Engineer: The target is a Rieske domain-containing protein from Cytophagales, possibly just one domain of it: MDRKQFIKACGISCLGLSTATFSLSGCASVYSVQGSVSDKTISFPKESFFETKKSGEKIARQVVVVNVDNLKFPVAVYDDGNDKYTAVWLKCSHQGNEVSVHGDSLSCSAHGSAYDRSGKVTKGPAKEDLRKFNVRSDETTIFIQLA

The starting minibinder has 94 residues: SDEDFIELEEILRRAVREGKKVDEKNKKRTYRNYYNFFKEFYEVFKDDKELNEWLERRGKKKIFDEILESIKEADSSEESIKKLIDLFEKLLNQ

A model of the two together, with the target as the first chain:
Amino acid sequence: MDRKQFIKACGISCLGLSTATFSLSGCASVYSVQGSVSDKTISFPKESFFETKKSGEKIARQVVVVNVDNLKFPVAVYDDGNDKYTAVWLKCSHQGNEVSVHGDSLSCSAHGSAYDRSGKVTKGPAKEDLRKFNVRSDETTIFIQLA
Amino acid sequence: SDEDFIELEEILRRAVREGKKVDEKNKKRTYRNYYNFFKEFYEVFKDDKELNEWLERRGKKKIFDEILESIKEADSSEESIKKLIDLFEKLLNQ
């Protein structure tokens, strides 16, 4: 996002008009959820890919970042359409720094490595793609297979 | 513009103030939100010539460059986030 978009987004969230609570969640372009772990599988709701506005309008997200208590780095999950998803582990393949999500781009700011939404390296010094996980889903839930 | 940078300063001052009183109950989520904020800040402002010139005129270029370098190395750990909060406080109080 550009400077004015950033300031507007953060200003709305930070001003807390009629509310007492400060939050930076509106400043970032990335939506995060907490994933549940059972038997080497992470699960999270399919509804995470949608925001329902007060008007009733649903807005689709292209990416959700899934946090897991026992995993050092989160998993980015991209909606590829037709109940297909791509799950990418946000551990940089160069030196293992955390990778940040910026829309369809993944970047490791430590040394400037970059990847596309499939985890494929697009800019060095990283030479290997990010680790991916198999994904399945049912009507309500997305399952990420860790093993 | 100067109005953008004054508004950004207000956002940063509030972020620093709130980041020093993080509730233990929500600590992990709060530091994740700070991480996302700092990484987006880096992507938006790392090449912002207007902001760099504005800070340079105010004698704040060196601390800002240190902030950008520290964001590059940061992860979402409490240690990393607290370090960044302290650096931004230094920028704001210089």
């Amino acid at each position: 996002m550009d400077r004015k978009q950033f300031i507007k987004a953060c200003g709305i969230s930070c001003l807390g008009l009629s509310t007492a609570t400060f939050s930076l969640s509106g400043c970032a372009s990335v939506y995060s959820v907490q994933g549940s772990v059972s038997d080497k599988t992470i699960s999270f709701p399919k509804e995470s890919f949608f925001e329902t506005k007060k008007s009733g309008e649903k807005i689709a997200r292209q990416v959700v970042v899934v946090n897991v208590d026992n995993l050092k780095f989160p998993v980015a999950v991209y909606d590829d359409g037709n109940d297909k998803y791509t799950a990418v582990w946000l551990k940089c393949s160069h030196q293992g720094n955390e990778v940040s999500v910026h829309g369809d781009s993944l970047s490791c700011s430590a040394h400037g490595s970059a990847y596309d939404r499939s985890g494929k390296v697009t800019k060095g010094p990283a030479k290997e793609d990010l680790r991916k996980f198999n994904v399945r889903s049912d009507e309500t839930t997305i399952f990420i297979q860790l093993a | 513009s100067d109005e953008d940078f004054i508004e950004l300063e207000e956002i940063l001052r509030r972020a620093v103030r709130e980041g020093k009183k993080v509730d233990e109950k929500n600590k992990k989520r709060t530091y994740r939100n700070y991480y996302n904020f700092f990484k987006e800040f880096y992507e938006v402002f790392k090449d912002d010539k207007e902001l760099n010139e504005w800070l340079e005129r105010r004698g704040k270029k060196k601390i800002f460059d240190e902030i950008l370098e520290s964001i590059k190395e940061a992860d979402s750990s409490e240690e990393s986030i607290k370090k960044l909060i302290d650096l931004f406080e230094k920028l704001l109080n210089q």

Where does it sit?

Analyst: Binder helix 1 lies against the target's Arg3, Lys4, Ile7 and Phe22. Helix 2 runs from the target's Phe6 and Leu24 across to Glu98, Ser100 and His102, and helix 4 meets the target's loop at Ser109 and Ala110. All structures and effects here are computed predictions, not measurements.

Engineer: After Lys21→Gln, does the binder hold the target more or less avidly?

Analyst: Apparently neither; predicted binding looks unchanged. Neither side chain at this loop position keeps a steady contact with the target. We stay with the starting design.

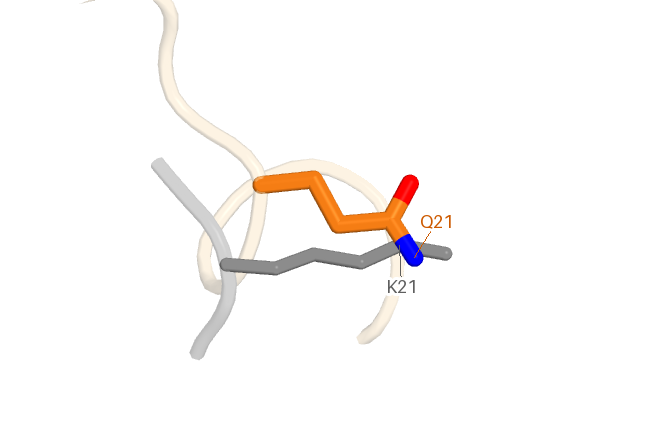
Lys21→Gln, with no target residue near enough to draw; close-ups show the old side chain gray, the new one orange and target residues blue. Dashes in these pictures mark polar contacts in a single prediction; the discussion ignores those that don't recur across predictions.

Engineer: If the starting design acquires Arg32→Phe + Glu73→Leu, which way would binding move?

Analyst: Downward, by prediction, with no reliable placement on the target. Binder Arg32 hydrogen-bonds to target Asn67 and forms a salt bridge with target Glu98, and phenylalanine can do neither. That may be the cost, although Glu73, which only grazes the target, changes too.

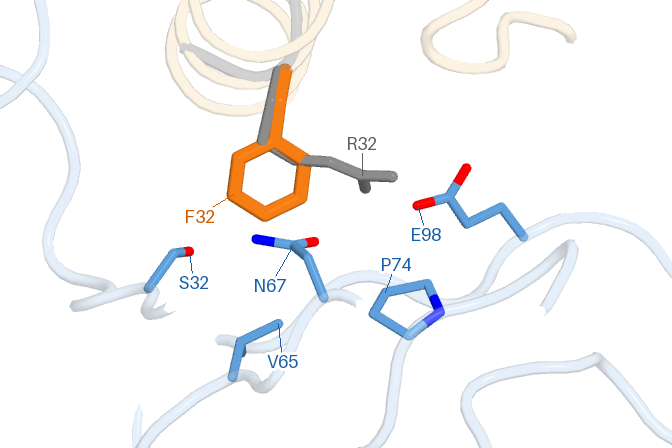
Arg32→Phe, overlaid on the earlier design's pose, near target Asn67, Pro74 and Glu98.

Engineer: What would you anticipate from Arg29→Ile + Ile71→Thr?

Analyst: A large predicted improvement, making this the best design so far. In helix 2, Arg29 has no lasting contact, whereas Ile29 packs against the target's strand at Ser32 and Val33. Binder Asn36 also gains a hydrogen bond to target Ser32. Position 71 merely brushes target Ser109 either way, so the new packing is the likelier cause, though it isn't isolated.

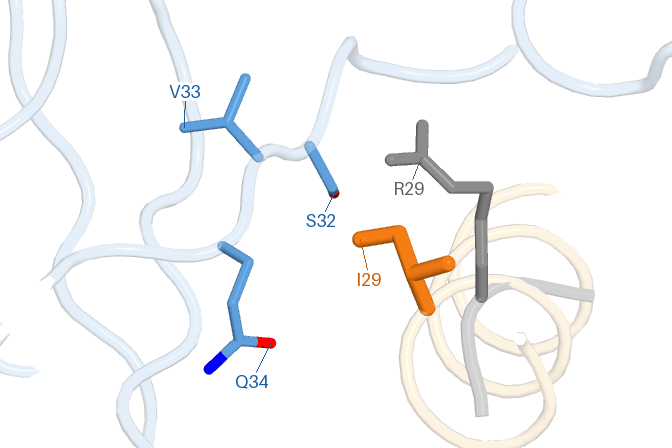
Arg29→Ile beside target Ser32, Val33 and Gln34.

Engineer: Is the Tyr42→Ser variant of that design a stronger binder?

Analyst: No, it's predicted to be far weaker. The tyrosine in helix 2 rests on target Ser109, while serine seems too short to reach. Binder Glu43 also loses its hydrogen bond to target Ser107. The ring probably supports this edge of the interface, so it stays.

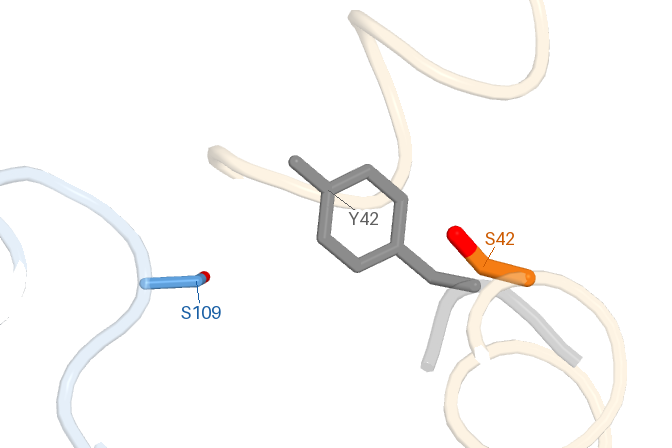
Tyr42→Ser beside target Ser109.

Engineer: Is Glu18→Val + Tyr35→Ser something I'd regret ordering?

Analyst: Probably; predicted binding gets much worse, and no convincing complex forms. Binder Glu18 leans on target Phe22, and Tyr35 covers target Glu98 and Ser100. Both replacements are shorter and could give up that packing, but their effects can't be separated.

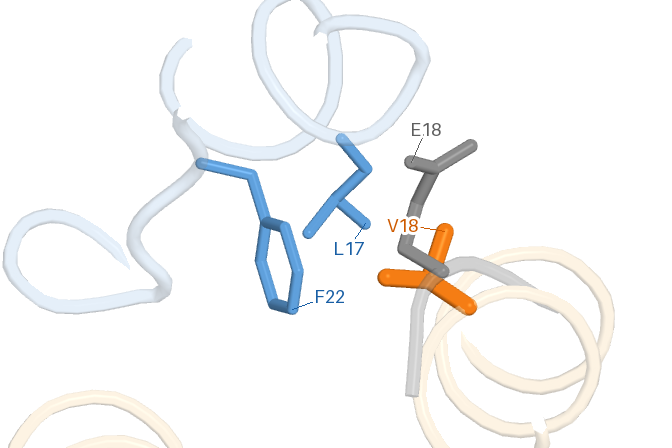
Glu18→Val near target Leu17 and Phe22.

Engineer: After Glu43→Met + Glu73→Phe, is binding more or less avid?

Analyst: More avid, the prediction suggests, and both mutations carry forward. Met43 trades the hydrogen bond to target Ser107 for packing, while still touching target His102. Phe73 settles onto target Ala110, which the glutamate hardly reaches. Nonpolar side chains may suit these spots because they are cheaper to bury than charges.

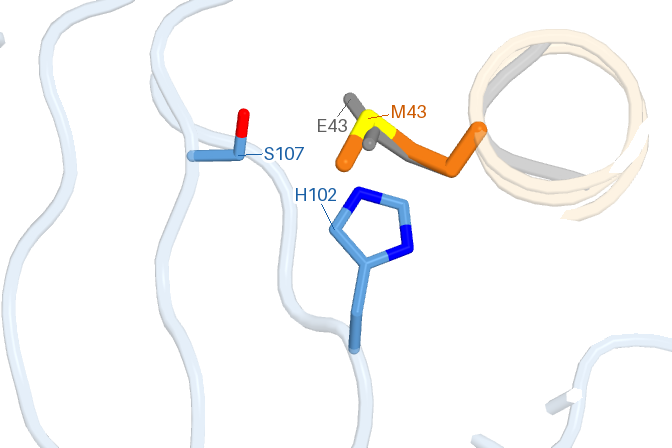
Glu43→Met beside target His102 and Ser107.

Engineer: Suppose the best design so far acquires Glu7→Leu. Which way does binding go?

Analyst: Upward, most likely, so we keep it. The glutamate in helix 1 touches only target Ile7. Leucine is modelled against the target's Ile12, Ser13, Cys14 and Leu17 as well. That patch is largely hydrophobic, which plausibly explains the preference.

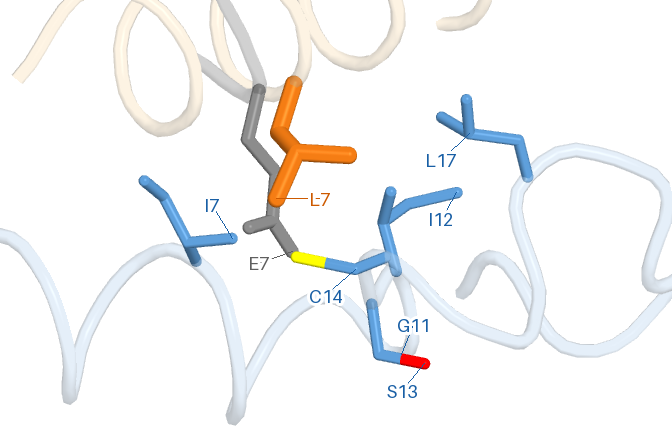
Glu7→Leu among target Ile7, Ile12, Ser13, Cys14 and Leu17.

Engineer: If you tried Arg32→Leu + Val44→Tyr, what would you expect?

Analyst: A steep predicted decline, with no dependable binding arrangement. Leucine cannot supply the arginine's polar links to target Asn67 and Glu98. Tyrosine also adds bulk where Val44 nestles against target Met1, Arg3 and Phe6. Either could be responsible.

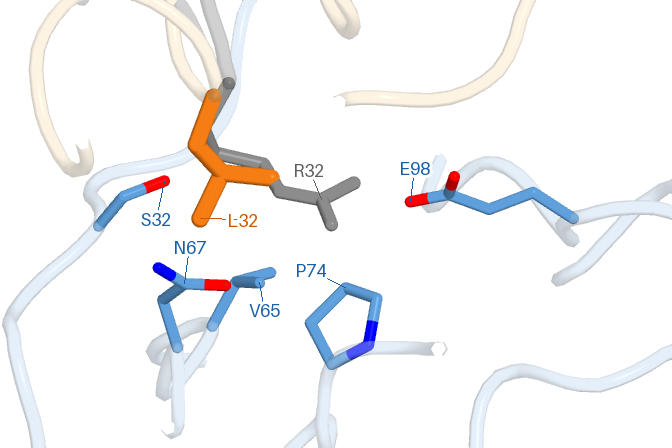
Arg32→Leu near target Ser32, Asn67, Pro74 and Glu98.

Engineer: Does Glu9→Phe + Lys39→Leu make a stronger binder?

Analyst: No, a far weaker one in the prediction, and its position on the target is uncertain. Binder Glu9 has no steady target partner, but Lys39 lies along target Ser100 and hydrogen-bonds to target Ser109. Losing that bond is the more obvious suspect, though Phe9 may contribute.

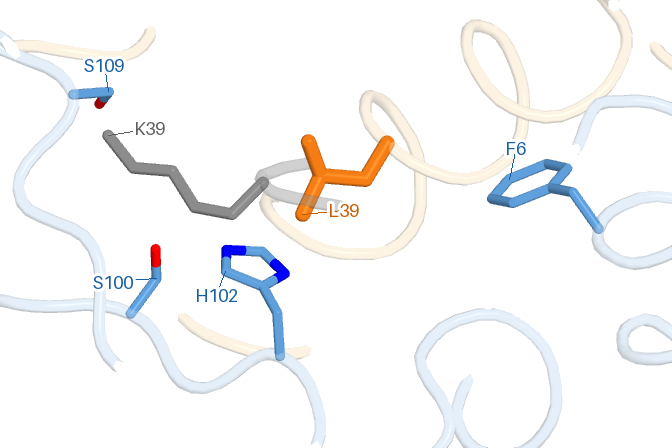
Lys39→Leu, overlaid on the earlier design's pose, near target Ser100, His102 and Ser109.

Engineer: Would I regret ordering Phe73→Ile + Ser76→His?

Analyst: Probably; computed binding drops sharply, leaving no trustworthy pose. Binder Ser76, in a loop, hydrogen-bonds to target Glu98 through both backbone and side chain. Histidine may be too large for that geometry, and isoleucine may not reproduce Phe73's fit on target Ala110.

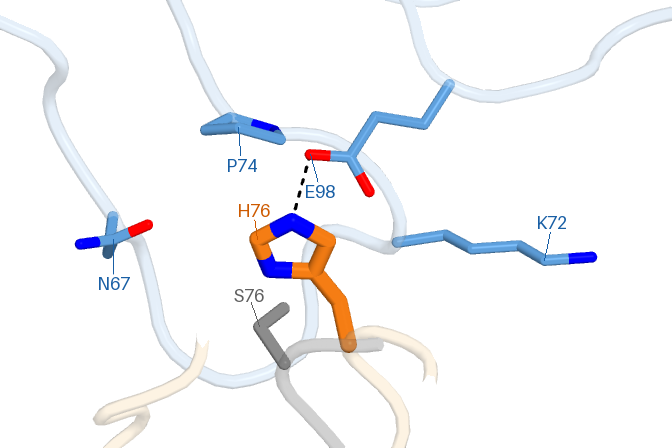
Ser76→His near target Asn67, Pro74 and Glu98.

Engineer: With Glu40→Thr + Lys72→Leu, is the target held more or less avidly?

Analyst: Far less avidly, the prediction says. Thr40 gains hydrogen bonds to target Ser29 but gives up the one to target His102. Lys72 uses its backbone to hydrogen-bond with target Ser109 and Ala110, whereas Leu72 scarcely meets that loop. Leucine has the same backbone groups, so their loss suggests a local shift, which either mutation could cause.

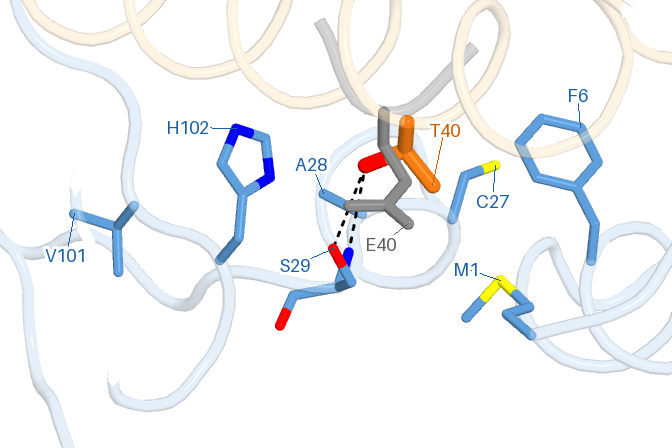
Glu40→Thr near target Met1, Phe6, Ala28, Ser29 and His102.

Engineer: If the best design so far takes on Tyr35→Asn, where does binding head?

Analyst: Downward, most likely. Asparagine hydrogen-bonds to target Glu98, but the ring's packing on target Glu98 and Ser100 disappears, as does binder Lys28's salt bridge with target Asp69. Broad coverage seems worth more here than an added polar bond.

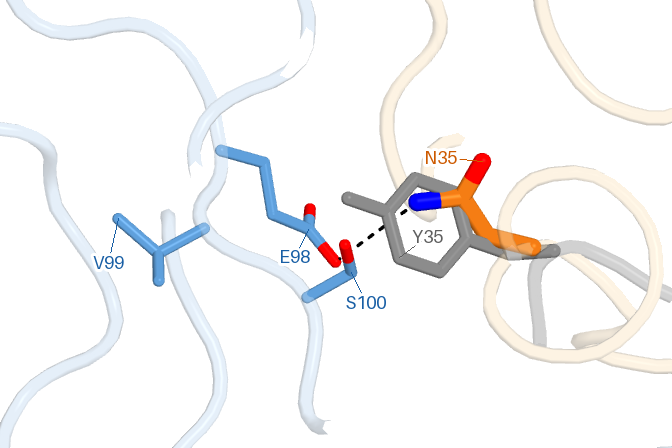
Tyr35→Asn beside target Glu98, Val99 and Ser100.

Engineer: What outcome would you anticipate for Tyr34→Phe + Phe45→Ile?

Analyst: A predicted improvement, giving a new best design so far. Phe34 keeps the contact with target Leu24 without a hydroxyl. Ile45 loses the old ring's contacts with target Arg3 and Phe6, while binder Leu8 now reaches target Arg3, and binder Ile11 reaches target Phe6. The smaller residue may let helix 1 settle closer, but neither mutation is tested alone.

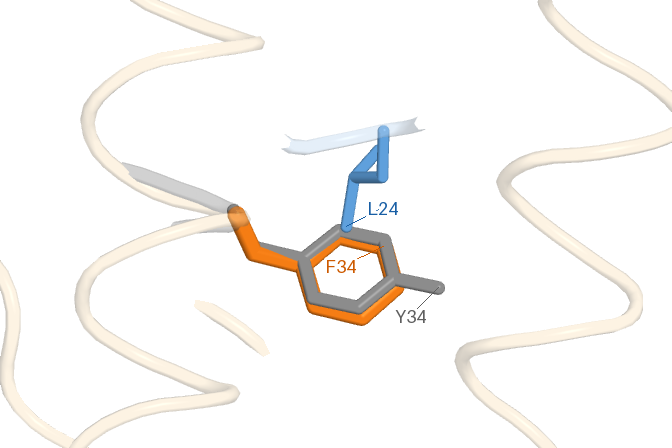
Tyr34→Phe beside target Leu24.

Engineer: Is the Tyr35→Arg + Lys39→Leu variant stronger?

Analyst: No, it's predicted to be much weaker. Arg35 forms a salt bridge with target Glu98 but leaves target Ser100. Leu39 loses the hydrogen bond to target Ser109 and only skims both serines. Binder Tyr42 and Met43 also lose their packing, so the new charge pair apparently can't offset a wider loosening.

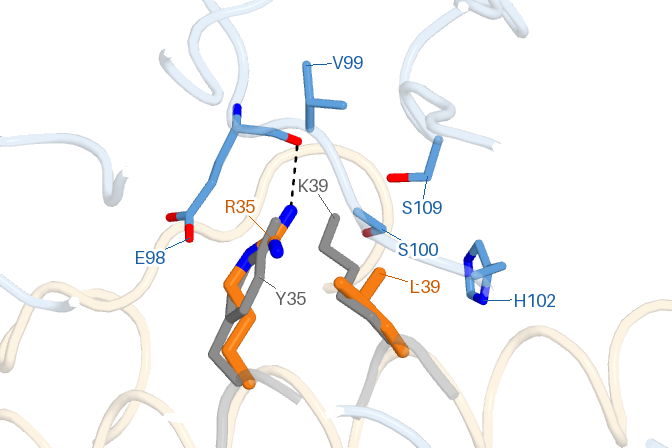
Tyr35→Arg + Lys39→Leu near target Glu98, Ser100, His102 and Ser109.

Engineer: Is Asn33→Val + Val44→Tyr an order I'd regret?

Analyst: Probably; predicted binding falls a long way. Val33 gains packing on target Leu24 and Ser25, which the asparagine only brushes. Tyr44 keeps target Met1 and Phe6 but loses Arg3, and binder Glu40 comes off target Met1. Crowding at 44 would fit both failures involving this tyrosine, though each includes another mutation.

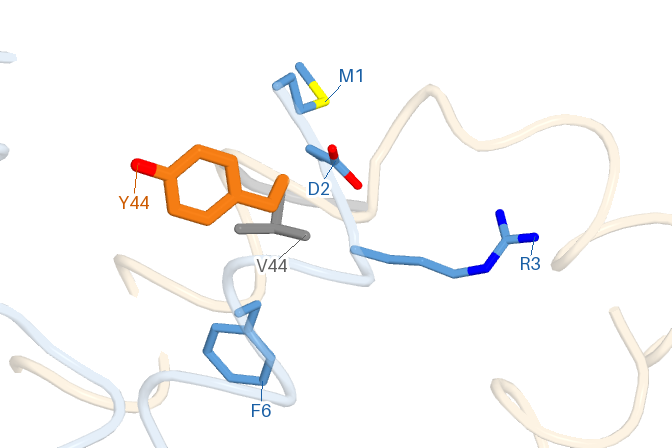
Val44→Tyr near target Met1, Arg3 and Phe6.

Engineer: After Phe37→Trp, is binding more or less avid?

Analyst: Much less avid, according to the prediction. Both rings, in helix 2, touch target Phe6, Leu24 and Cys27, and the only loss is binder Ile11's contact with target Phe6. The contacts don't explain so large a drop; the pocket may simply be tight for tryptophan.

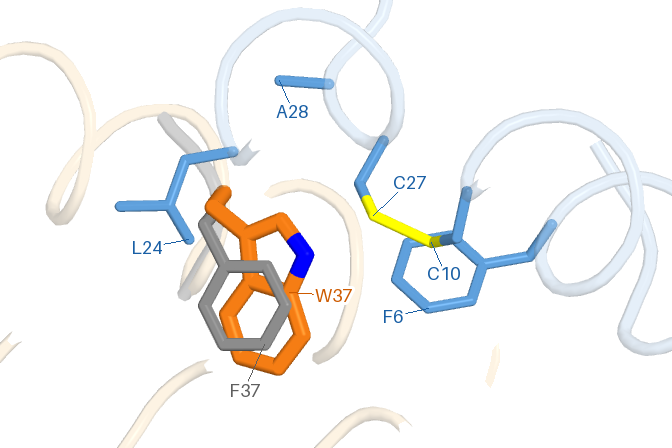
Phe37→Trp among target Phe6, Cys10, Leu24 and Cys27.

Engineer: If the best design so far acquires Ala15→Glu + Glu18→Phe, which way does binding move?

Analyst: Probably nowhere; the prediction stays flat, so the pair isn't kept. Glu15 reaches target Ser25 and Gly26, which alanine doesn't, and position 18 shifts from target Phe22 to Ser23, Leu24 and Ser25. Binder Arg14 meanwhile loses target Ile12 and Phe22. Gains and losses along helix 1 may cancel.

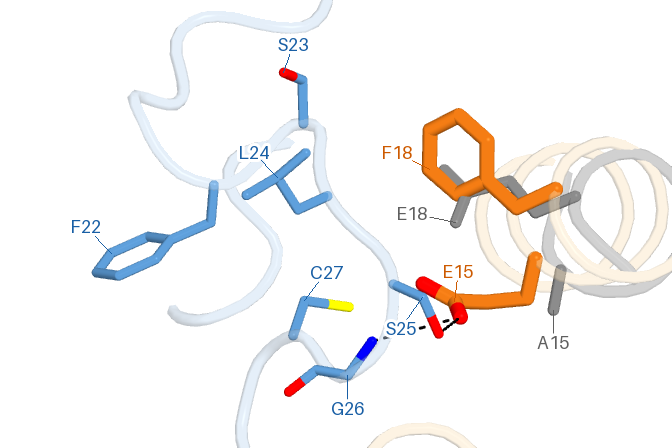
Ala15→Glu + Glu18→Phe along the target stretch from Phe22 to Cys27.

Engineer: Which design comes out best overall?

Analyst: The one carrying Glu7→Leu + Arg29→Ile + Tyr34→Phe + Glu43→Met + Phe45→Ile + Ile71→Thr + Glu73→Phe. It is predicted to bind far better than the start, with a confidently modelled interface: SDEDFILLEEILRRAVREGKKVDEKNKKITYRNFYNFFKEFYMVIKDDKELNEWLERRGKKKIFDEILESTKFADSSEESIKKLIDLFEKLLNQ

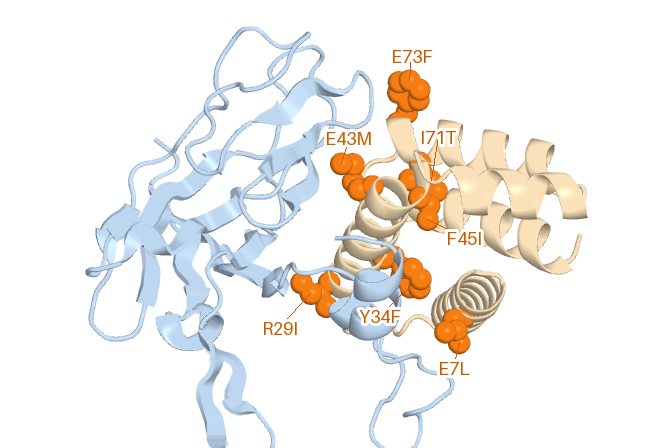
The final complex, with the target pale blue, the binder pale orange and side chains that differ from the start as orange spheres.

Engineer: So what does this target want from a binder?

Analyst: The predictions favor well-fitted hydrophobic side chains: binder Leu7 on target Ile7 and Ile12, and binder Phe37 among target Phe6, Leu24 and Cys27. Paired steps also support Ile29 against the target's strand, Phe34 on target Leu24, Met43 on target His102 and Phe73 on target Ala110. Binder Tyr35 and Tyr42 appear to need their rings to cover target Glu98, Ser100 and Ser109.

They also favor keeping the polar links: binder Arg32 and Ser76 to target Glu98, binder Lys39 and the Lys72 backbone to the target's Ser109 loop, and binder Glu40 to target His102. That evidence comes from paired mutations, so it is less certain. Avoid replacing those polar residues with nonpolar ones, shrinking the two tyrosines, or adding bulk at binder position 37 and probably 44.